Editing a nanobody against the UPF0102 protein A2Y22_02445

A phenylalanine in a loop near the target's C-terminus sat at the heart of this site, ringed by the nanobody's framework and its CDR1 and CDR3 binding loops. The target was the UPF0102 protein A2Y22_02445 from Eubacteriales, or possibly one domain of it. All structures and binding effects described here were computed rather than measured.

Target sequence: MNKRKIGGEAEEVAAKYLESKGYKIVEKNYNCSFGEIDIIARKDGFFIFIEVKYRRDLSYGYPVEAVTYSKQKVIRKVATLYIKHKNLIFEKNFRFDVVGILGELEFPTISLIENAF

Starting nanobody: QVQLQESGGGTVQPGGSLKLSCSAAPELTSGINYMGWFRQAPGQEREFVAGIFADSPYTYYADSVKGRFTISRDNAMNAVYLQMNSVKAEDTAVYYCAAKVLKVSSSTYTVSRYWGQGTQVTVSS

Co-folded model of the target and the binder:
């Protein structure tokens, strides 16, 4: 399987998993000059910015542990731009979640860390 | 000893139905993240059939069984089921229950994989 196709499949698994837990997907793969946010969703009055991390095995640690402080800073900057572009500055509830997926996509483990950073 | 126990296998006619069950040992249940069914026909490699996450109704199916098989779970009994409808000769295989267990303790992640012993399903006239 193509590595780019595997990454897209992992994000789709995450999106469907999130929908099944009551998230309403607003946008995927939002890009700007500062970087990218994988999934943007709403749930329980929050706008939620979601990073998806996929690992086939534990060689690089468990997937949720892969979101570095540097990456967190990028995600926060992109989220700030999104909020301005979509006229969400009056919204009061924003949070950052992480979805980690490990293993074969047909036999995975999945973790959702709400309010991860 | 036995961490996953399958039941419900047997012989069924083409077009018929069969329901497989898999129970997880109590010591496993607190960490089960994902459960699924795989199958292996004689001379074939083991292949994925269906899967379900422990904390979500989201289900996966192999293309060969979509619309015919339904996976479900019972949180109260820590069990997973495979309802097999409209069975075909090519569904003949040993069916294995499988689980991924994830334990998180003080930021330490432990992932374990479990397989049942398998249950035979034979589709014949």
């Amino acid at each position: 399987m193509n590595k780019r196709k595997i990454g897209g499949e992992a994000e789709e698994v995450a999106a469907k998993y999130l929908e099944s837990k009551g998230y309403k997907i607003v946008e995927k793969n939002y890009n700007c000059s500062f970087g990218e946010i994988d999934i943007i969703a709403r749930k329980d009055g929050f706008f939620i910015f979601i990073e998806v991390k996929y690992r086939r095995d534990l060689s690089y640690g468990y997937p949720v542990e892969a979101v570095t402080y540097s990456k967190q800073k990028v995600i926060r900057k992109v989220a700030t731009l999104y909020i301005k572009h979509k006229n969400l500055i009056f919204e009061k509830n924003f949070r950052f979640d992480v979805v980690g997926i490990l293993g074969e996509l047909e036999f995975p483990t999945i973790s959702l860390i709400e309010n991860a950073f | 000893q036995v961490q996953l126990q399958e039941s419900g296998g047997g012989t069924v006619q083409p077009g018929g139905s069969l329901k497989l069950s898999c129970s997880a040992a109590p010591e496993l249940t607190s960490g089960i993240n994902y459960m699924g069914w795989f199958r292996q026909a004689p001379g074939q490699e083991r292949e994925f059939v269906a899967g379900i996450f422990a904390d979500s109704p989201y289900t996966y199916y192999a293309d060969s069984v979509k619309g015919r098989f339904t996976i479900s779970r019972d949180n109260a009994m820590n069990a997973v089921y495979l309802q097999m409808n409209s069975v075909k000769a090519e569904d003949t295989a040993v069916y294995y229950c499988a689980a991924k267990v994830l334990k998180v303790s003080s930021s330490t992640y432990t992932v374990s994989r479990y397989w049942g012993q398998g249950t035979q399903v034979t589709v014949s006239s």

Numbering runs sequentially along each chain, without an antibody scheme. That phenylalanine was the target's F107. Nearby, the binder's CDR2 lay against a target helix bearing K16, Y17, S20 and K21, while CDR3 reached the target's Y62 and E65. Each variant was built on the working design, meaning the best so far, and compared with it.

1. Y109R and R113Q changed CDR3, where Y109 had rested against the target's Y62 and E65, and R113 against its F107. When introduced together, they improved predicted binding. R109 kept the Y62 contact and formed a salt bridge with E65, while Q113 still met F107. Pairing opposite charges may have helped, though neither edit was tested alone. This variant became the working design.

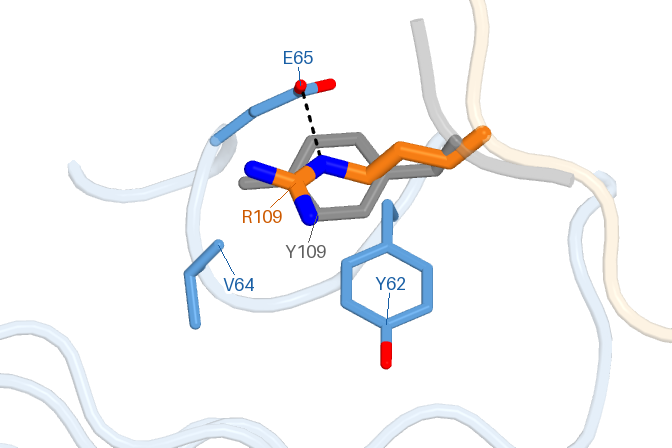
Y109R beside the target's Y62, V64 and E65, with the old side chain gray, the new one orange and target residues blue. Dashes in these pictures mark polar contacts in a single prediction; a bond that most other predictions lack is treated as absent in the text.

2. R109D and V111M replaced that arginine and a CDR3 valine that touched the target's L102. The predicted effect was strongly affinity-reducing. No reliable bound structure emerged. Aspartate could repel the target's E65 and methionine could crowd its L102, but their effects could not be separated.

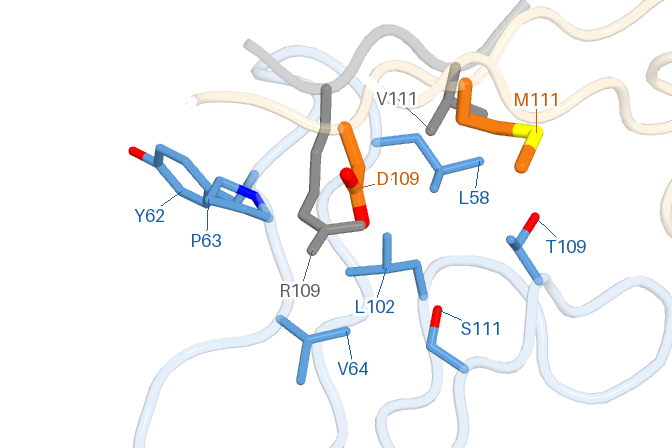
R109D and V111M near the target's Y62, V64, L102 and T109.

3. S56T altered a CDR2 serine that lay against the target's Y17 and hydrogen-bonded to its S20. The binder bearing it was predicted to engage the target about as tightly as the working design. Threonine preserved both interactions, presumably because it also carries a hydroxyl. Contacts shifted elsewhere, including loss of the salt bridge from the binder's R109. Serine was retained.

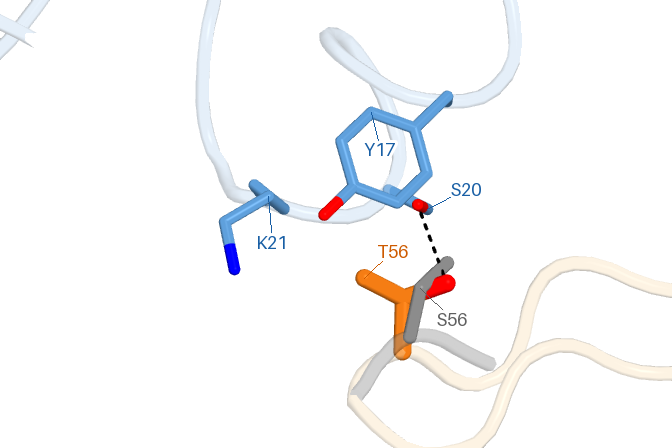
S56T beside the target's Y17, S20 and K21.

4. Y34R replaced a CDR1 tyrosine that contacted the target's E106, F107 and P108 and hydrogen-bonded to the E106 backbone. Modelled binding was greatly diminished. Arginine still reached F107 and P108 but lost E106, and the binder's F53 and W115 lost their contacts with this loop. A charged group may have been ill suited to such nonpolar neighbours.

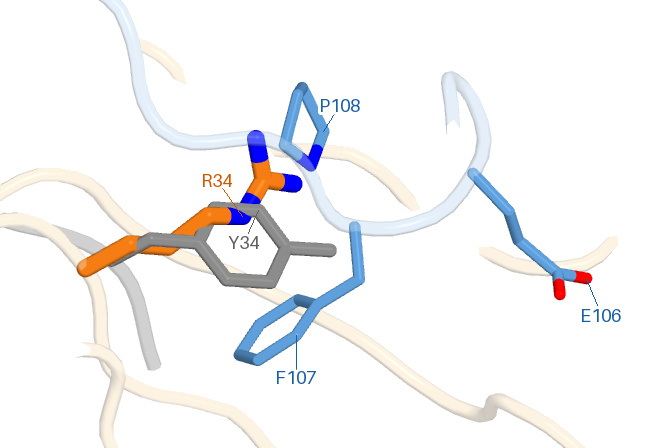
Y34R against the target's E106, F107 and P108.

5. D55Y in CDR2 was paired with A99L in CDR3. D55 had hydrogen-bonded to the target's Y17 and K21 and formed a salt bridge with K21, whereas A99 only grazed its F107. Grafting both onto the working design greatly loosened its predicted grip. The complex could not be modelled with confidence. Losing the charge pair or crowding position 99 could each explain this.

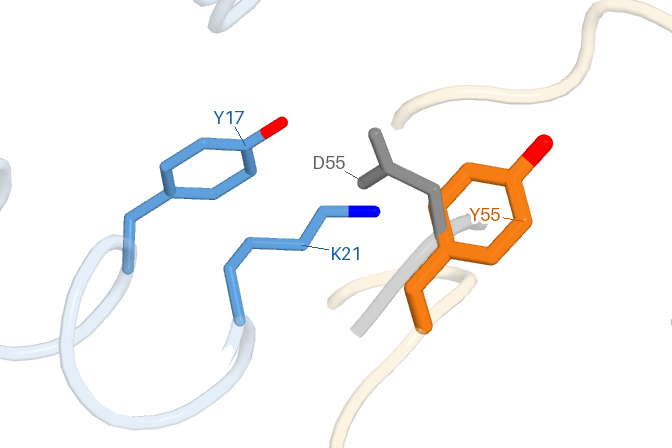
D55Y beside the target's Y17 and K21.

6. N33D changed a CDR1 asparagine that touched the target's T109 and hydrogen-bonded to its I110 backbone. This variant's predicted binding was far weaker than that of the working design. It had no dependable docked position. Aspartate matches asparagine in size but adds a charge and lacks the amide hydrogen-bond donor, probably a poor trade against a strand's backbone.

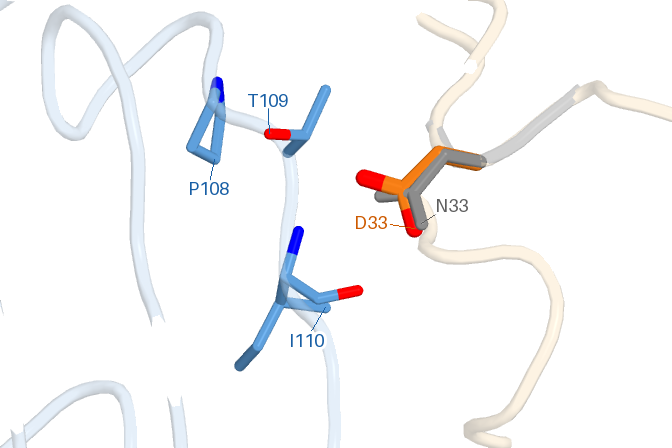
N33D laid onto the earlier design's pose, near the target's P108, T109 and I110.

7. Y34D and Y60V removed the CDR1 tyrosine on the target's E106 to P108 loop and a CDR2 tyrosine that hydrogen-bonded to the target's L105 backbone. When introduced together, they severely impaired predicted binding. No trustworthy arrangement was found. Aspartate may have repelled E106, and valine has no side-chain group for hydrogen bonding, so either could have been responsible.

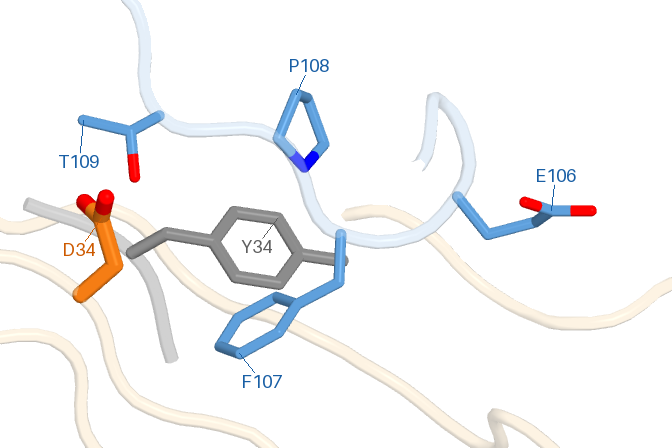
Y34D near the target's E106, F107, P108 and T109.

8. Y34F and R109K were conservative edits to the tyrosine bonded to the target's E106 backbone and the arginine paired with its E65. The pair was predicted to be roughly affinity-neutral. F34 kept the target's F107 and P108, and K109 kept its Y62, but the hydrogen bond and salt bridge disappeared. Neither interaction therefore seemed essential, although the edits might have offset each other. Neither was carried forward.

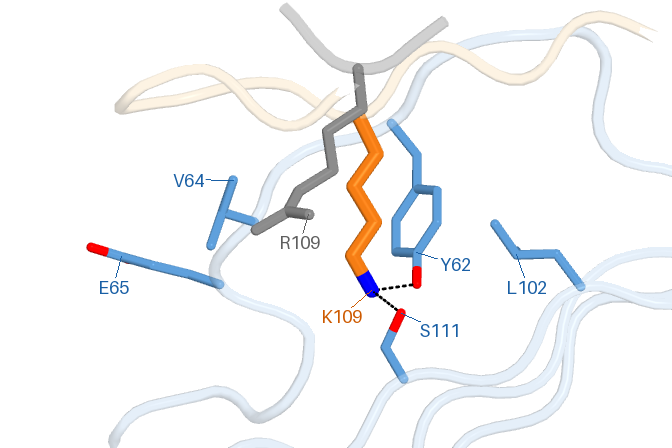
R109K near the target's Y62, V64 and E65.

9. Y58D replaced a CDR2 tyrosine that lay across the target's K16 and Y17. The resulting binder was expected to engage the target far less tightly than the working design. Its placement was too uncertain to assign contacts. Although aspartate might have paired with K16, losing the broad ring and adding a charge beside Y17 probably mattered more.

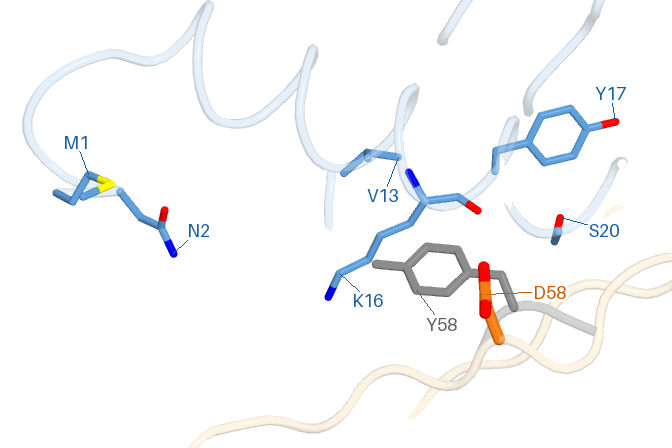
Y58D near the target's V13, K16, Y17 and S20.

10. F53M and Y58T removed aromatic rings from CDR2, where F53 had touched the target's Y17, P108 and I110, and Y58 its K16 and Y17. Computed binding was sharply diminished. M53 lost P108, while T58 lost Y17 and gained a hydrogen bond to the target's S20. The binder's T59 and Y60 picked up the target's K16, but its R109 lost the salt bridge. The new contacts apparently could not replace the aromatic packing, though each edit's share was unknown.

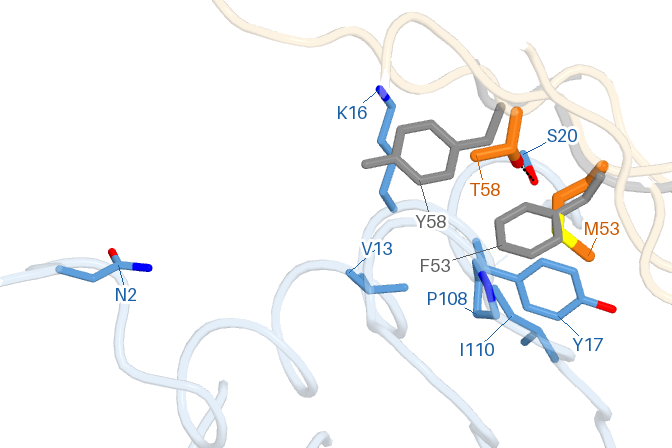
F53M and Y58T among the target's K16, Y17, S20, P108 and I110.

11. R109F exchanged the CDR3 arginine that contacted the target's Y62 and E65. Grafting it onto the working design greatly loosened the modelled grip. No convincing complex was obtained. Tyrosine, arginine and lysine had all been accommodated here, so the ring alone was an unlikely cause. A wholly nonpolar tip beside the target's E65 may have been the difficulty.

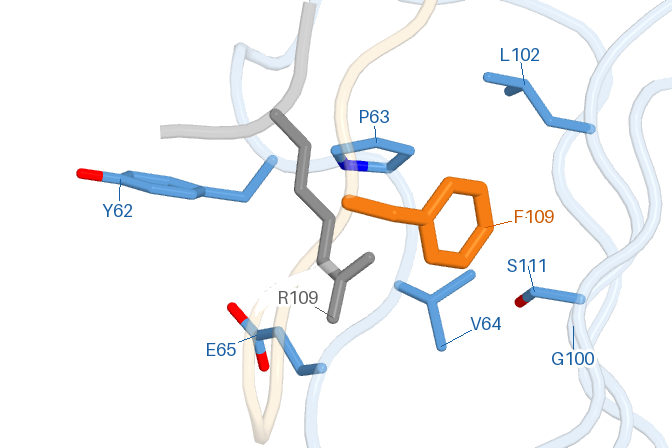
R109F near the target's Y62, V64 and E65.

12. Y34N shortened the CDR1 residue that spanned the target's E106, F107 and P108. This variant's predicted binding was stronger than that of the working design. N34 kept F107 and hydrogen-bonded to the P108 backbone, while the binder's Y60 took up a hydrogen bond to the E106 backbone and its W115 lost F107. A small, neutral amide may have let the target loop settle more favorably. This became the working design.

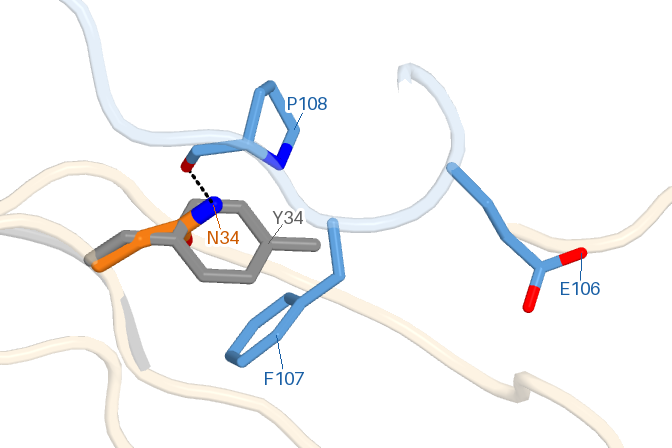
Y34N against the target's E106, F107 and P108.

13. S107G and T108I changed CDR3 residues that had no consistent contact with the target. When introduced together, they had little effect on predicted binding. G107 made a backbone-to-backbone hydrogen bond with the target's V64, and I108 rested on its G61 and P63. The binder's R109 also gained the target's V64 and S111. These additions did not explain the unchanged outcome, and the edits were set aside.

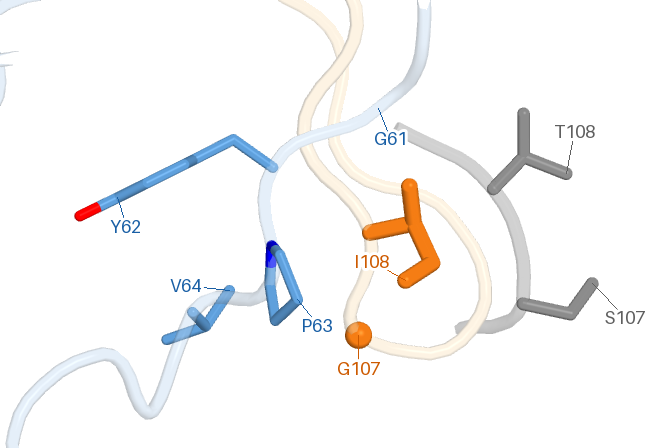
T108I and S107G near the target's G61, Y62, P63 and V64, with the old binder laid onto the new pose.

14. T108I was next made alone, again replacing the threonine that lacked a steady target partner. The prediction was essentially affinity-neutral. Isoleucine only brushed the target's Y62, P63 and V64, probably burying too little surface to matter. The binder's S107 formed the backbone bond to V64, showing that it did not require glycine. Threonine stayed.

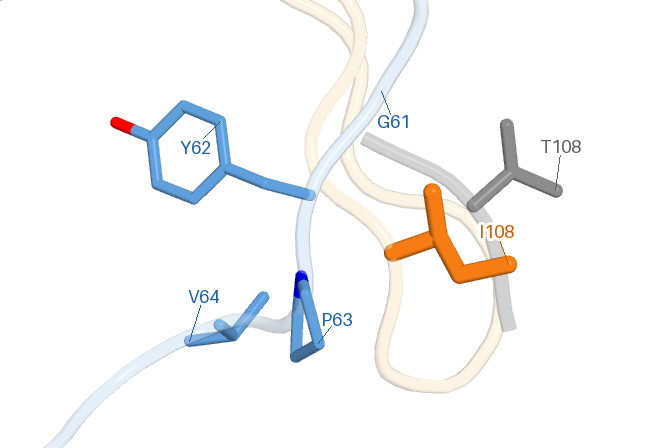
T108I near the target's G61, Y62, P63 and V64.

15. N34F and A99D replaced the asparagine that met the target's F107 and P108 backbone, and the alanine that skimmed F107. The binder bearing both was predicted to hold the target far less tightly than the working design. No credible binding geometry resulted. Phenylalanine had been tolerated at position 34 in variant 8, which cast suspicion on a charge at position 99, but A99D was never isolated.

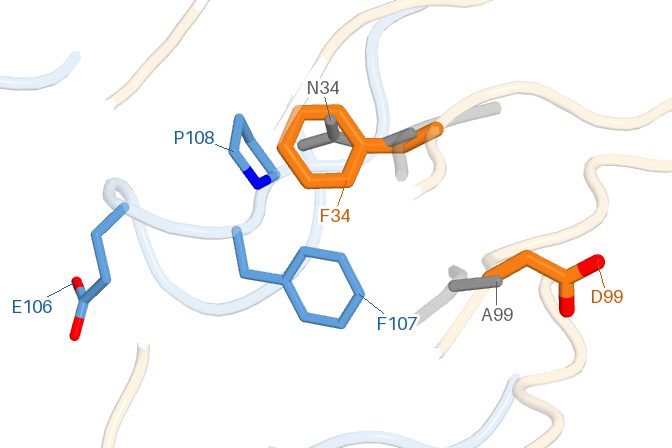
N34F and A99D near the target's E106, F107 and P108.

16. S107G alone removed the side chain of a CDR3 serine with no lasting target contact. Modelled binding was largely unaffected. Glycine made only glancing contact with the target's Y62, P63 and V64, consistent with a position at the interface's edge. The edit was not kept.

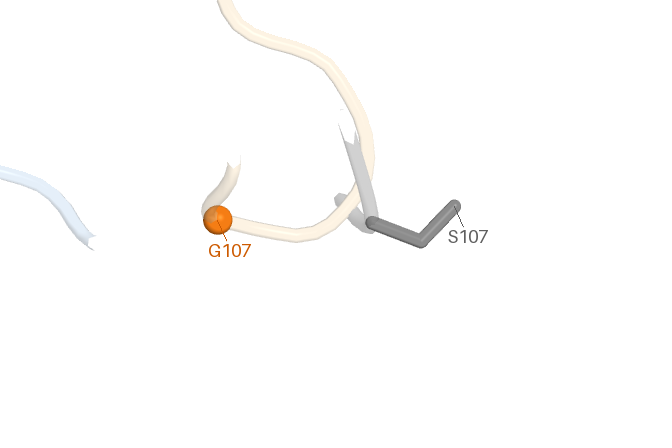
S107G with the old binder laid onto the new pose and no target residue close enough to be drawn.

17. Y58I put a branched aliphatic residue in place of the CDR2 tyrosine on the target's K16 and Y17. Grafting it onto the working design loosened the predicted grip. Isoleucine touched the target's S20 instead, and the binder's Y60 lost its hydrogen bond to the target's E106 backbone. Hydrophobicity alone apparently could not replace the ring's reach and flat face, so tyrosine remained.

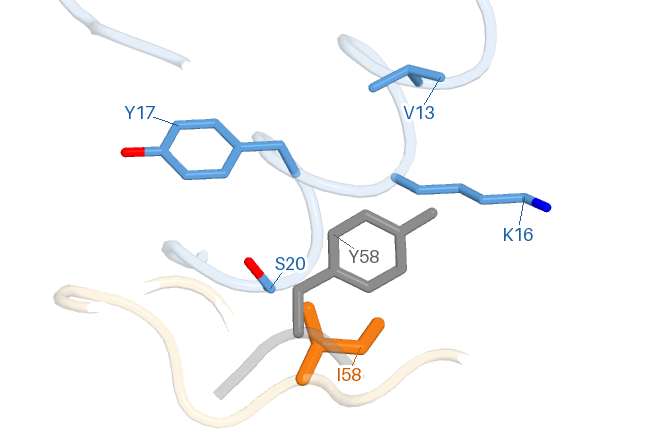
Y58I near the target's V13, K16, Y17 and S20.

The best design overall was variant 12, carrying Y34N, Y109R and R113Q. It was predicted to bind far better than the starting nanobody, with moderate confidence in the modelled interface.

Final nanobody: QVQLQESGGGTVQPGGSLKLSCSAAPELTSGINNMGWFRQAPGQEREFVAGIFADSPYTYYADSVKGRFTISRDNAMNAVYLQMNSVKAEDTAVYYCAAKVLKVSSSTRTVSQYWGQGTQVTVSS

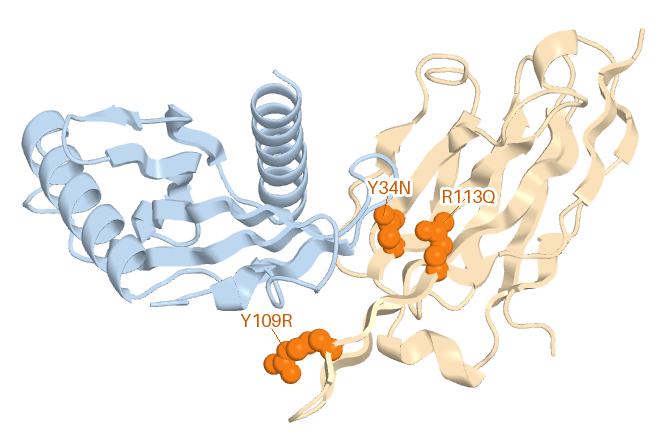
The final complex, with the target pale blue, the binder pale orange and side chains that differ from the start as orange spheres.

The predictions favor a binder that surrounds the target's F107, here with N34, F38, A98, K100 and Q113, and offers neutral amides at positions 33 and 34 to the target's I110 and P108 backbones. Against the helix, they favor tyrosine at binder position 58. Binder position 56 accepted serine or threonine, while F53, D55, Y60, A99 and V111 appear worth keeping, although they were changed only alongside other residues. Beside the target's Y62 and E65, a long, positively charged side chain at binder position 109 is favored, even though its salt bridge seemed dispensable.

The predictions disfavor charge at binder position 34, aspartate at 33 or 58, smaller replacements for Y58, and phenylalanine or probably aspartate at 109. Extra contacts from binder positions 107 and 108 brought no clear predicted gain.